A nanobody against an ATP synthase delta/epsilon subunit from Tannerella

The target is a Tannerella protein containing the N-terminal domain of the ATP synthase F1 delta/epsilon subunit, and may be shown here only in part: MLKIRMISPSGIVYQGECSRIVFPGEVGRFEVLPKHAPIISSLVEGEIECYVASGGEARRIAIRSGFVEVKADRITACVEI

The starting binder is a nanobody of 122 residues: QVQLVESGGGSVQPGGSLRLSCVVSGYFDSVHLMGWFRQVPGKGLEWVSGIFLETGNIYYADSVKGRFTISQDNAKNTVYLQMNSLKPEDTAMYYCAALAPDDETGNDKLYWGKGTQVTVSS

Predicted structure:
Amino acid sequence: MLKIRMISPSGIVYQGECSRIVFPGEVGRFEVLPKHAPIISSLVEGEIECYVASGGEARRIAIRSGFVEVKADRITACVEI
Amino acid sequence: QVQLVESGGGSVQPGGSLRLSCVVSGYFDSVHLMGWFRQVPGKGLEWVSGIFLETGNIYYADSVKGRFTISQDNAKNTVYLQMNSLKPEDTAMYYCAALAPDDETGNDKLYWGKGTQVTVSS
């Protein structure tokens, strides 16, 4: 499971676990699964899709911009909503 | 509990420089991110820069990239923001932020300082 913390300047937007998550990256949407290689990426306007359970519906969070770090199945996303 | 105190703000003319400081007290080993965000008059809050303490990874907003530099001095529990080539558009209240666990719940919490004003005008 991935551990995600998603924050904005006004506080915590979402914190929890997910099986996969999709980000609106600068060069296109990209998916993060467990054991993903470390990355840091800028995010553009779009939706973050967080899948808590396999086969379940995504939790969708609209953002205007942001950035994300992925390392060791921990994800920190700093976003503007 | 974590407390943050910003300093170094002030008034400068366009093209000038300022160095902001953020001193962290009550610092915990589990702080994940230190950073700066700002409140521009008439606009919402925006991230300016951040440093992920475990990895040393650094982020800059496109609007400040190449002009601002974030750094840290762990011996002093201090994060700096060096702001060069300042523009009137950089005028804002600048806040230092830390992402760390809440002492009572253990869940992550974003801690803010009181802010320091930066004004760039001729």

Numbering is sequential along each chain and follows no antibody scheme. Every structure and every effect on binding described here is computed, not measured.

The site lies mostly on the target's strands, where nonpolar Ile7, Ile40, Phe67 and Cys78 sit among charged Arg5, Glu69 and Lys71. The binder's framework Trp47 lies across this surface and hydrogen bonds at target Val79 and Glu80, while its Phe37 and Leu45 meet the target's loop residue Pro9. CDR2 covers target Phe67 and Glu69, and CDR1 and CDR3 reach target Arg5. Each candidate carries edits to the binder and is compared with the current lead, initially the starting design.

Leu110Tyr changes a CDR3 residue that rests on target Pro9. The candidate ranks far worse, and the model cannot place it reliably on the target. A large, rigid phenol may not fit beside this loop as leucine does.

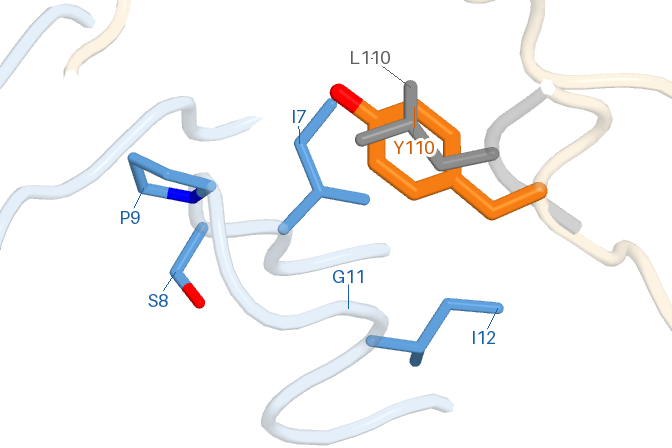
Leu110Tyr near target Ile7, Pro9 and Ile12, with the old side chain gray, the new one orange and target residues blue. The close-ups each come from a single predicted structure, whose polar contacts are dashed; the text counts only contacts that most of the models share.

Phe52Met replaces a CDR2 ring that lies against target Ile40, Phe67, Glu69 and Thr76. The result is a large predicted loss, with no dependable binding mode. Methionine is nonpolar, but its flexible chain probably cannot supply the same broad, flat surface.

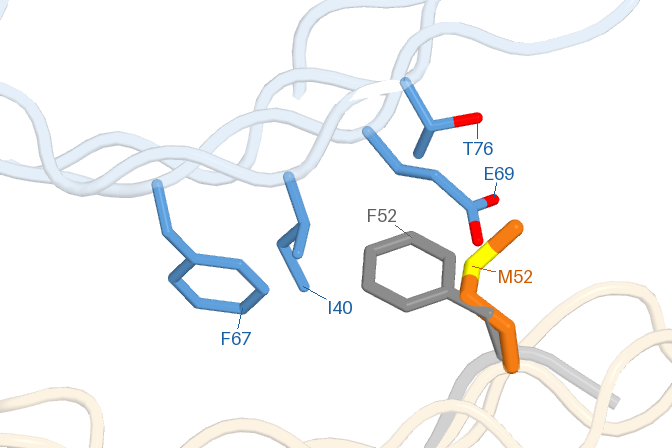
Phe52Met, overlaid on the lead's pose, with target Ile40, Phe67, Glu69 and Thr76.

Phe52Tyr adds a hydroxyl to the same ring. This candidate scores far below the lead, and its position on the target is uncertain. Aromatic character alone seems insufficient, perhaps because the hydroxyl lacks room or a suitable partner.

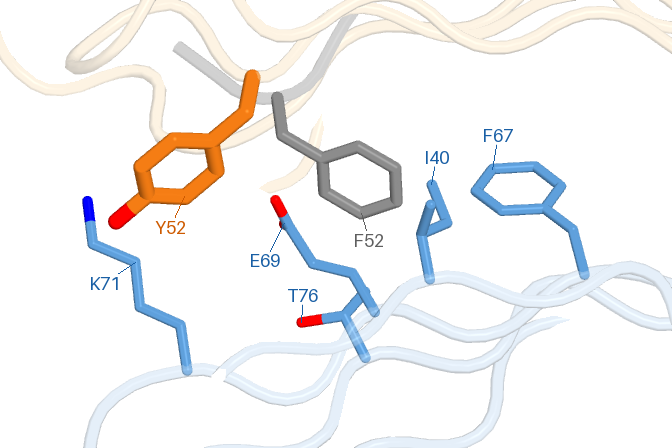
Phe52Tyr among target Ile40, Phe67, Glu69, Lys71 and Thr76.

In Leu33Asp + Ile58Val + Asp108Tyr + Lys109Leu, Leu33 of CDR1 grazes target Ile7 and Cys78, and Ile58 grazes target Ile40. Binder Asp108 forms a salt bridge with target Arg5 and touches Gln15, while binder Lys109 has no regular partner. The set is predicted to be very damaging and yields no trustworthy complex. Removing a salt bridge and placing a charge beside nonpolar residues are both plausible causes.

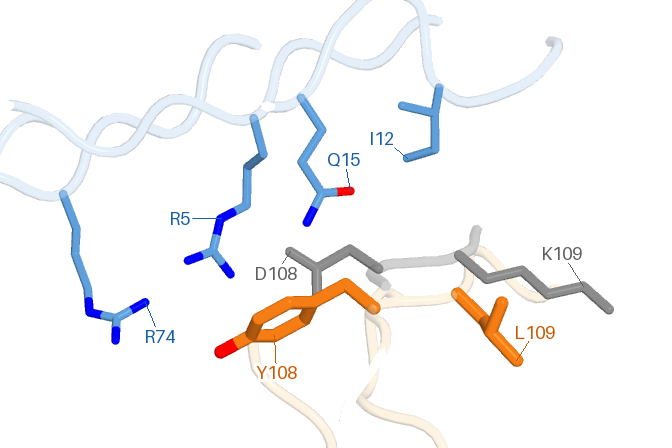
Asp108Tyr and Lys109Leu, overlaid on the lead's pose, with target Arg5, Ile12, Gln15 and Arg74.

Leu33Phe + Thr55Lys + Leu99Glu + Asp108His revisits binder positions 33 and 108. It also changes Thr55, which hydrogen bonds to target Glu69 and touches Lys71, and Leu99, which lies on target Arg5 and Ile7. It ranks much worse, without a reliable pose. The new lysine may be repelled by target Lys71, and the glutamate may suit target Ile7 poorly, but no edit can be singled out.

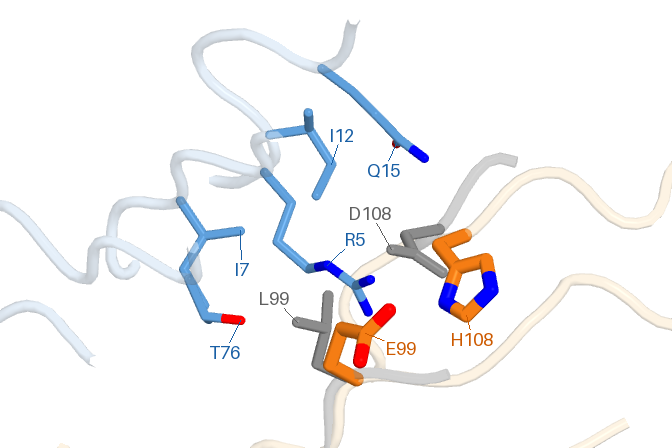
Leu99Glu and Asp108His, overlaid on the lead's pose, with target Arg5, Ile7 and Gln15.

Leu33Gly + Thr55Ser + Asn57Asp + Ile58Leu alters the binder's light contacts at 33 and 58, along with Thr55 and Asn57, which both hydrogen bond to target Glu69. A large loss is predicted, and the binding mode is unresolved. Aspartate is one suspect, since it would replace a hydrogen bond donor with a negative charge facing glutamate.

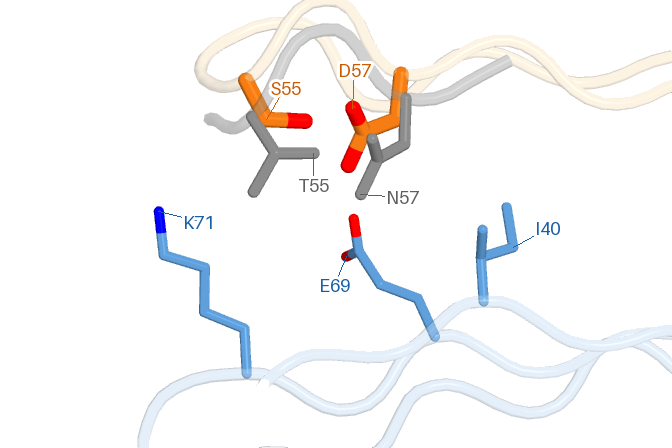
Thr55Ser and Asn57Asp, overlaid on the lead's pose, with target Ile40, Glu69 and Lys71.

Phe52Leu puts a branched aliphatic side chain in place of the ring between target Ile40, Phe67, Glu69 and Thr76. It scores far below the lead and cannot be placed with confidence. Together with methionine and tyrosine, it suggests that shape matters here as well as hydrophobicity.

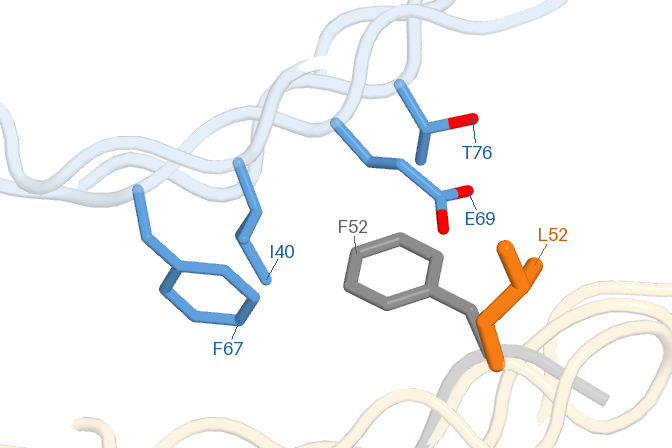
Phe52Leu, overlaid on the lead's pose, with target Ile40, Phe67, Glu69 and Thr76.

Lys109Ile changes a CDR3 residue with no lasting target contact. The edit is predicted to be tolerated, ranking about level, and is not kept. The isoleucine only brushes target Ile12, apparently too little to matter.

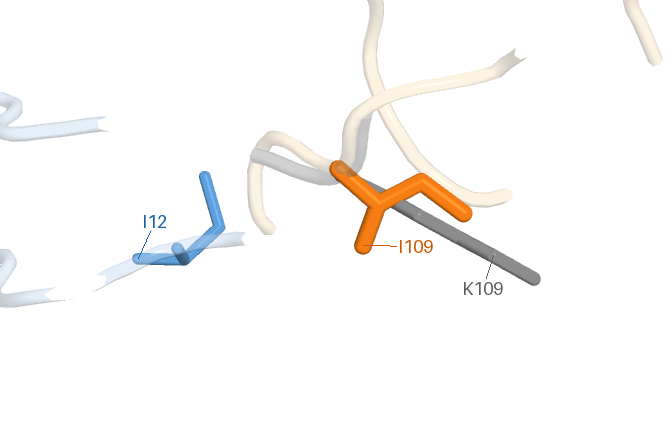
Lys109Ile beside target Ile12.

Leu33Phe + Thr55Ser changes the leucine that grazes target Ile7 and Cys78, and the threonine that meets target Glu69 and Lys71. The pair brings a predicted gain and becomes the current lead. Binder Phe33 now sits against target Ile7, Phe67 and Cys78, and binder Ser55 keeps the hydrogen bond to Glu69 while giving up the threonine's packing. Fuller coverage of the nonpolar patch is the likely reason, although neither edit is tested alone. Both appeared in earlier sets that ranked far worse, so a poor set need not condemn each member.

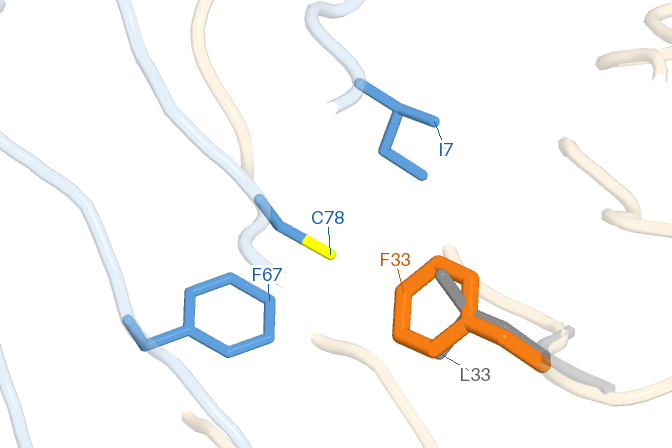
Leu33Phe with target Ile7, Phe67 and Cys78.

Gly56Arg adds a side chain at a CDR2 position that makes no steady contact. The candidate ranks worse and is set aside. The arginine finds no partner either, and among other shifts binder Phe52 loses touch with target Ile40. Replacing a flexible glycine may disturb the loop.

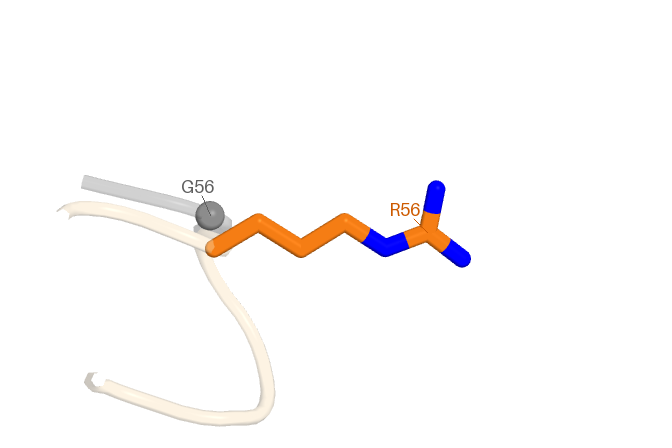
Gly56Arg, with no target residue near enough to draw.

In Glu54Leu + Asn57Asp + Tyr59Glu + Asn107His, binder Glu54 and Asn107 lightly touch target Lys71 and Gln15, respectively. Binder Asn57 meets target Ile40 and Glu69, and binder Tyr59 leans on target Phe67. The combination is predicted to destabilize the complex severely, and no credible pose emerges. Acid beside target Glu69 and the loss of a ring at Phe67 could each contribute.

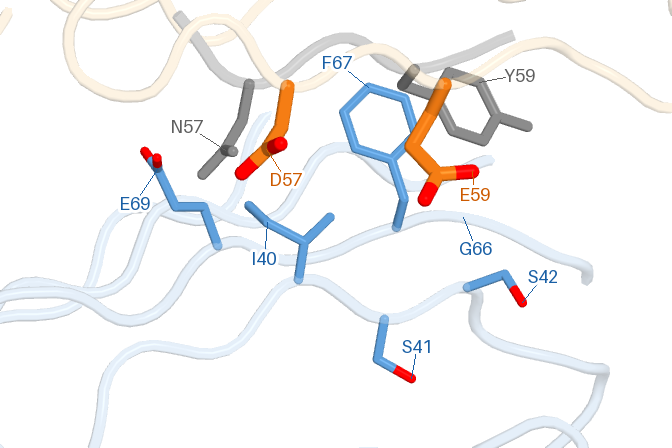
Tyr59Glu and Asn57Asp with target Ile40, Phe67 and Glu69.

Ala100Val enlarges a CDR3 residue that has no regular contact with the target. It scores above the lead and is carried forward. The valine also stays clear of the target, but binder Leu110 gains contact with target Ile7 and Ile12, and binder Glu54 forms a salt bridge with target Arg74. The effect appears indirect, perhaps through the way the branched side chain shapes CDR3.

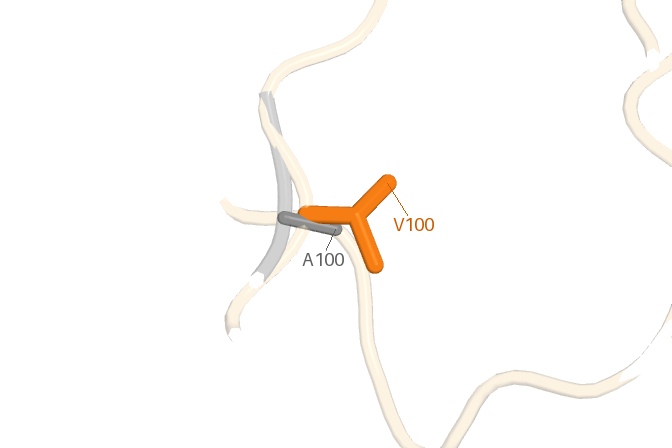
Ala100Val, with no target residue within drawing range.

Phe33Ile + Phe52Asp + Tyr59Phe + Asn107Ile alters the binder rings at 33, 52 and 59, which all touch target Phe67, and an asparagine resting on target Gln15. The predicted loss is large, and the binder has no well-defined placement. Since even conservative changes at 52 rank poorly, an acid there, next to target Glu69, could be enough to explain it.

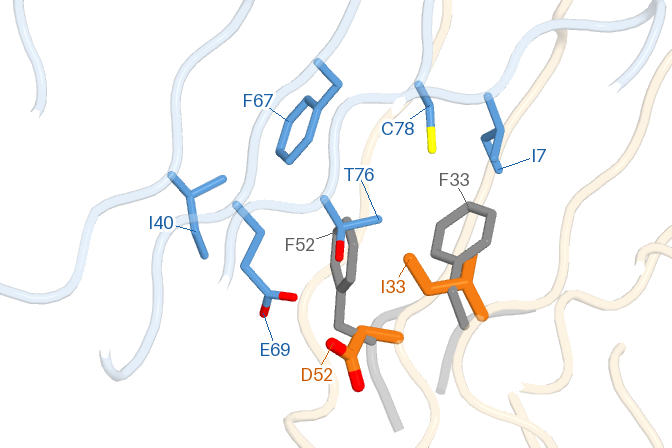
Phe52Asp and Phe33Ile with target Ile7, Ile40, Phe67, Glu69 and Cys78.

Asp102Asn removes a charge from a CDR3 residue without a steady partner. The ranking is essentially unchanged, and the lead stays. The asparagine skims target Arg5, a backbone hydrogen bond to target Gln15 passes from binder Asp108 to Gly106, and the salt bridge to target Arg74 disappears, with no evident net effect.

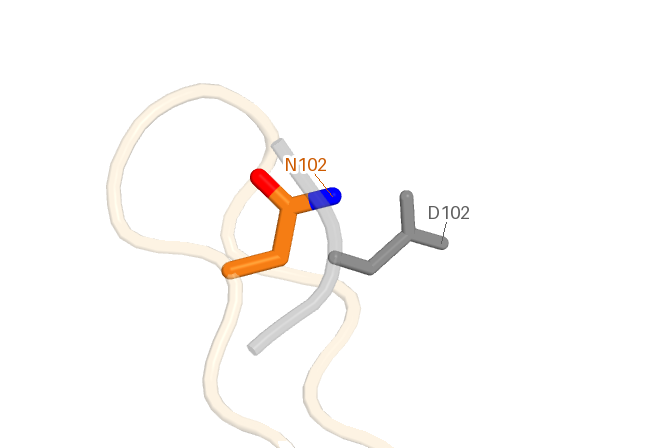
Asp102Asn, with no target residue close enough to show.

Phe52Val shrinks the side chain that spans target Ile40, Phe67, Glu69 and Thr76. It ranks far worse. A pose is still obtained, in which valine reaches target Glu69 and Thr76 but neither Ile40 nor Phe67. Binder Phe33 also loses target Phe67, suggesting that the ring at 52 supports the surrounding aromatic cluster.

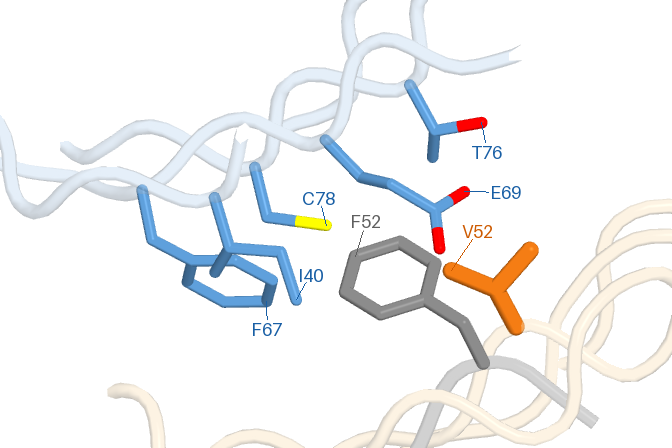
Phe52Val with target Ile40, Phe67, Glu69, Thr76 and Cys78.

Asn107Asp adds a charge to a CDR3 residue lying against target Gln15. It is predicted to be neutral and is not adopted. Aspartate keeps the contact, probably because it has nearly the same shape and its partner is uncharged.

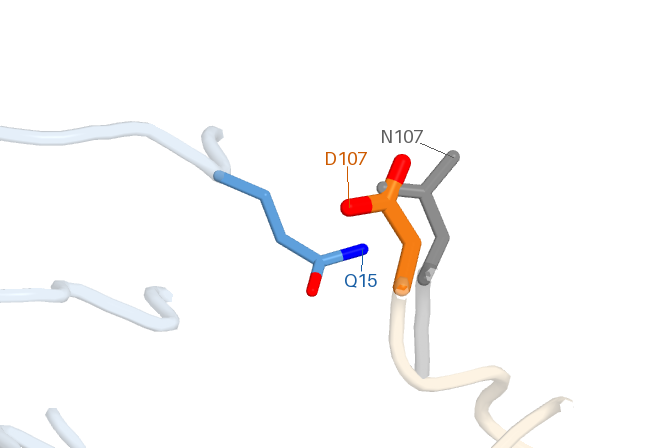
Asn107Asp beside target Gln15.

In Gly56Arg + Leu99Phe + Pro101Arg + Asp102Asn, only Leu99 has a steady contact in the current lead, with target Arg5. The set is predicted to stabilize the complex and becomes the new lead. Binder Phe99 spreads over target Arg5, Ile7, Ile12 and Thr76. Binder Arg101 hydrogen bonds to target Thr76 and the backbone of Lys3 and Ile75, and lies along Arg5 and Arg74 despite their like charge. Binder His32 also gains a hydrogen bond to target Thr76. In earlier leads Gly56Arg alone ranked worse and Asp102Asn was neutral, so the edits at 99 and 101 are the likelier sources, though neither is isolated.

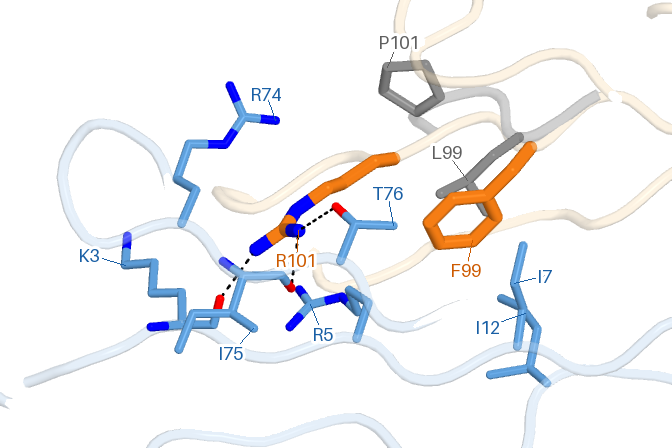
Leu99Phe and Pro101Arg with target Lys3, Arg5, Ile7, Ile12, Arg74, Ile75 and Thr76.

Phe33Arg + Phe52Tyr + Ser55Thr + Tyr59Leu changes the binder rings around target Phe67 and the serine that meets target Glu69 and Lys71. It scores far below the lead, with no reliable arrangement of the chains. Phe52Tyr was already a large predicted loss by itself, and arginine at 33 would bring charge into a nonpolar patch.

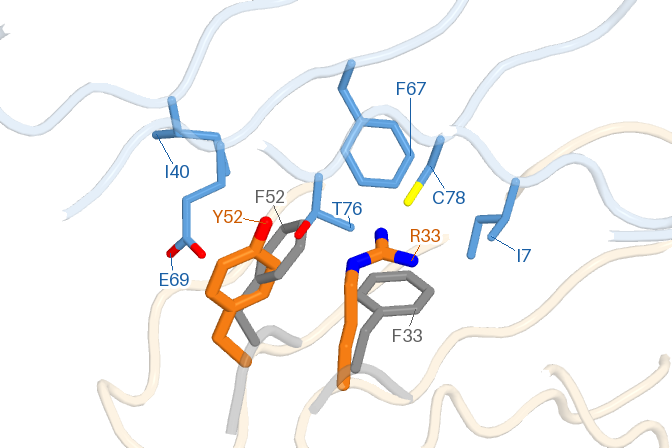
Phe52Tyr and Phe33Arg, overlaid on the lead's pose, with target Ile7, Ile40, Phe67 and Cys78.

Phe33Leu + Ser55Thr + Phe99Leu + Arg101Pro restores starting residues in place of the rings on target Ile7, the serine at target Glu69 and the arginine bonded to the target backbone. The reversal is predicted to be strongly damaging. Binder Thr55 keeps the serine's contacts, but Leu33 only grazes the target, Leu99 loses target Ile12 and Thr76, and Pro101 makes none of the arginine's hydrogen bonds. This points to positions 33, 99 and 101 as a group, without dividing the credit.

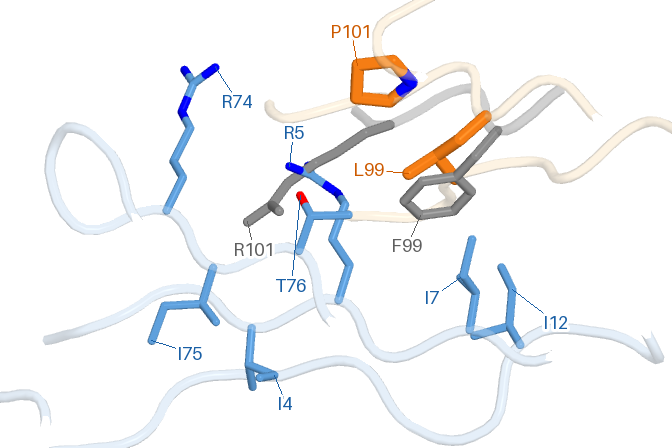
Arg101Pro and Phe99Leu with target Arg5, Ile7, Ile12, Arg74, Ile75 and Thr76.

The best design carries Leu33Phe + Thr55Ser + Gly56Arg + Leu99Phe + Ala100Val + Pro101Arg + Asp102Asn. It ranks far better than the start, and its interface is predicted with confidence.

Its sequence is: QVQLVESGGGSVQPGGSLRLSCVVSGYFDSVHFMGWFRQVPGKGLEWVSGIFLESRNIYYADSVKGRFTISQDNAKNTVYLQMNSLKPEDTAMYYCAAFVRNDETGNDKLYWGKGTQVTVSS

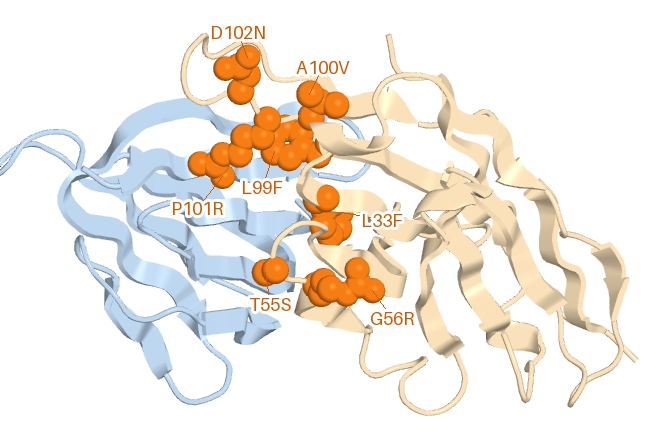
The final complex, with the target pale blue, the binder pale orange and side chains that differ from the start as orange spheres.

Against this target, the predictions favor aromatic coverage of Ile7, Ile40, Phe67 and Cys78. On the binder, the clearest requirement is Phe52, where methionine, tyrosine, leucine and valine all rank far worse. The best design surrounds it with Phe33, Tyr59 and the never-edited Trp47, and extends the coverage toward target Ile12 with Phe99. At the polar margin, it offers small neutral donors at 55 and 57 to target Glu69, a long donor at 101 to the target backbone, and acids at 103 and 108 to target Arg5. Valine is favored over alanine at binder position 100, while the single edits at 102, 107 and 109 make little difference. The predictions argue against replacing Phe52, against tyrosine at 110 and against Gly56Arg on its own. Less certainly, since the evidence comes from combined edits, they disfavor charge on the nonpolar patch, acids facing target Glu69 and loss of the salt bridge from binder Asp108.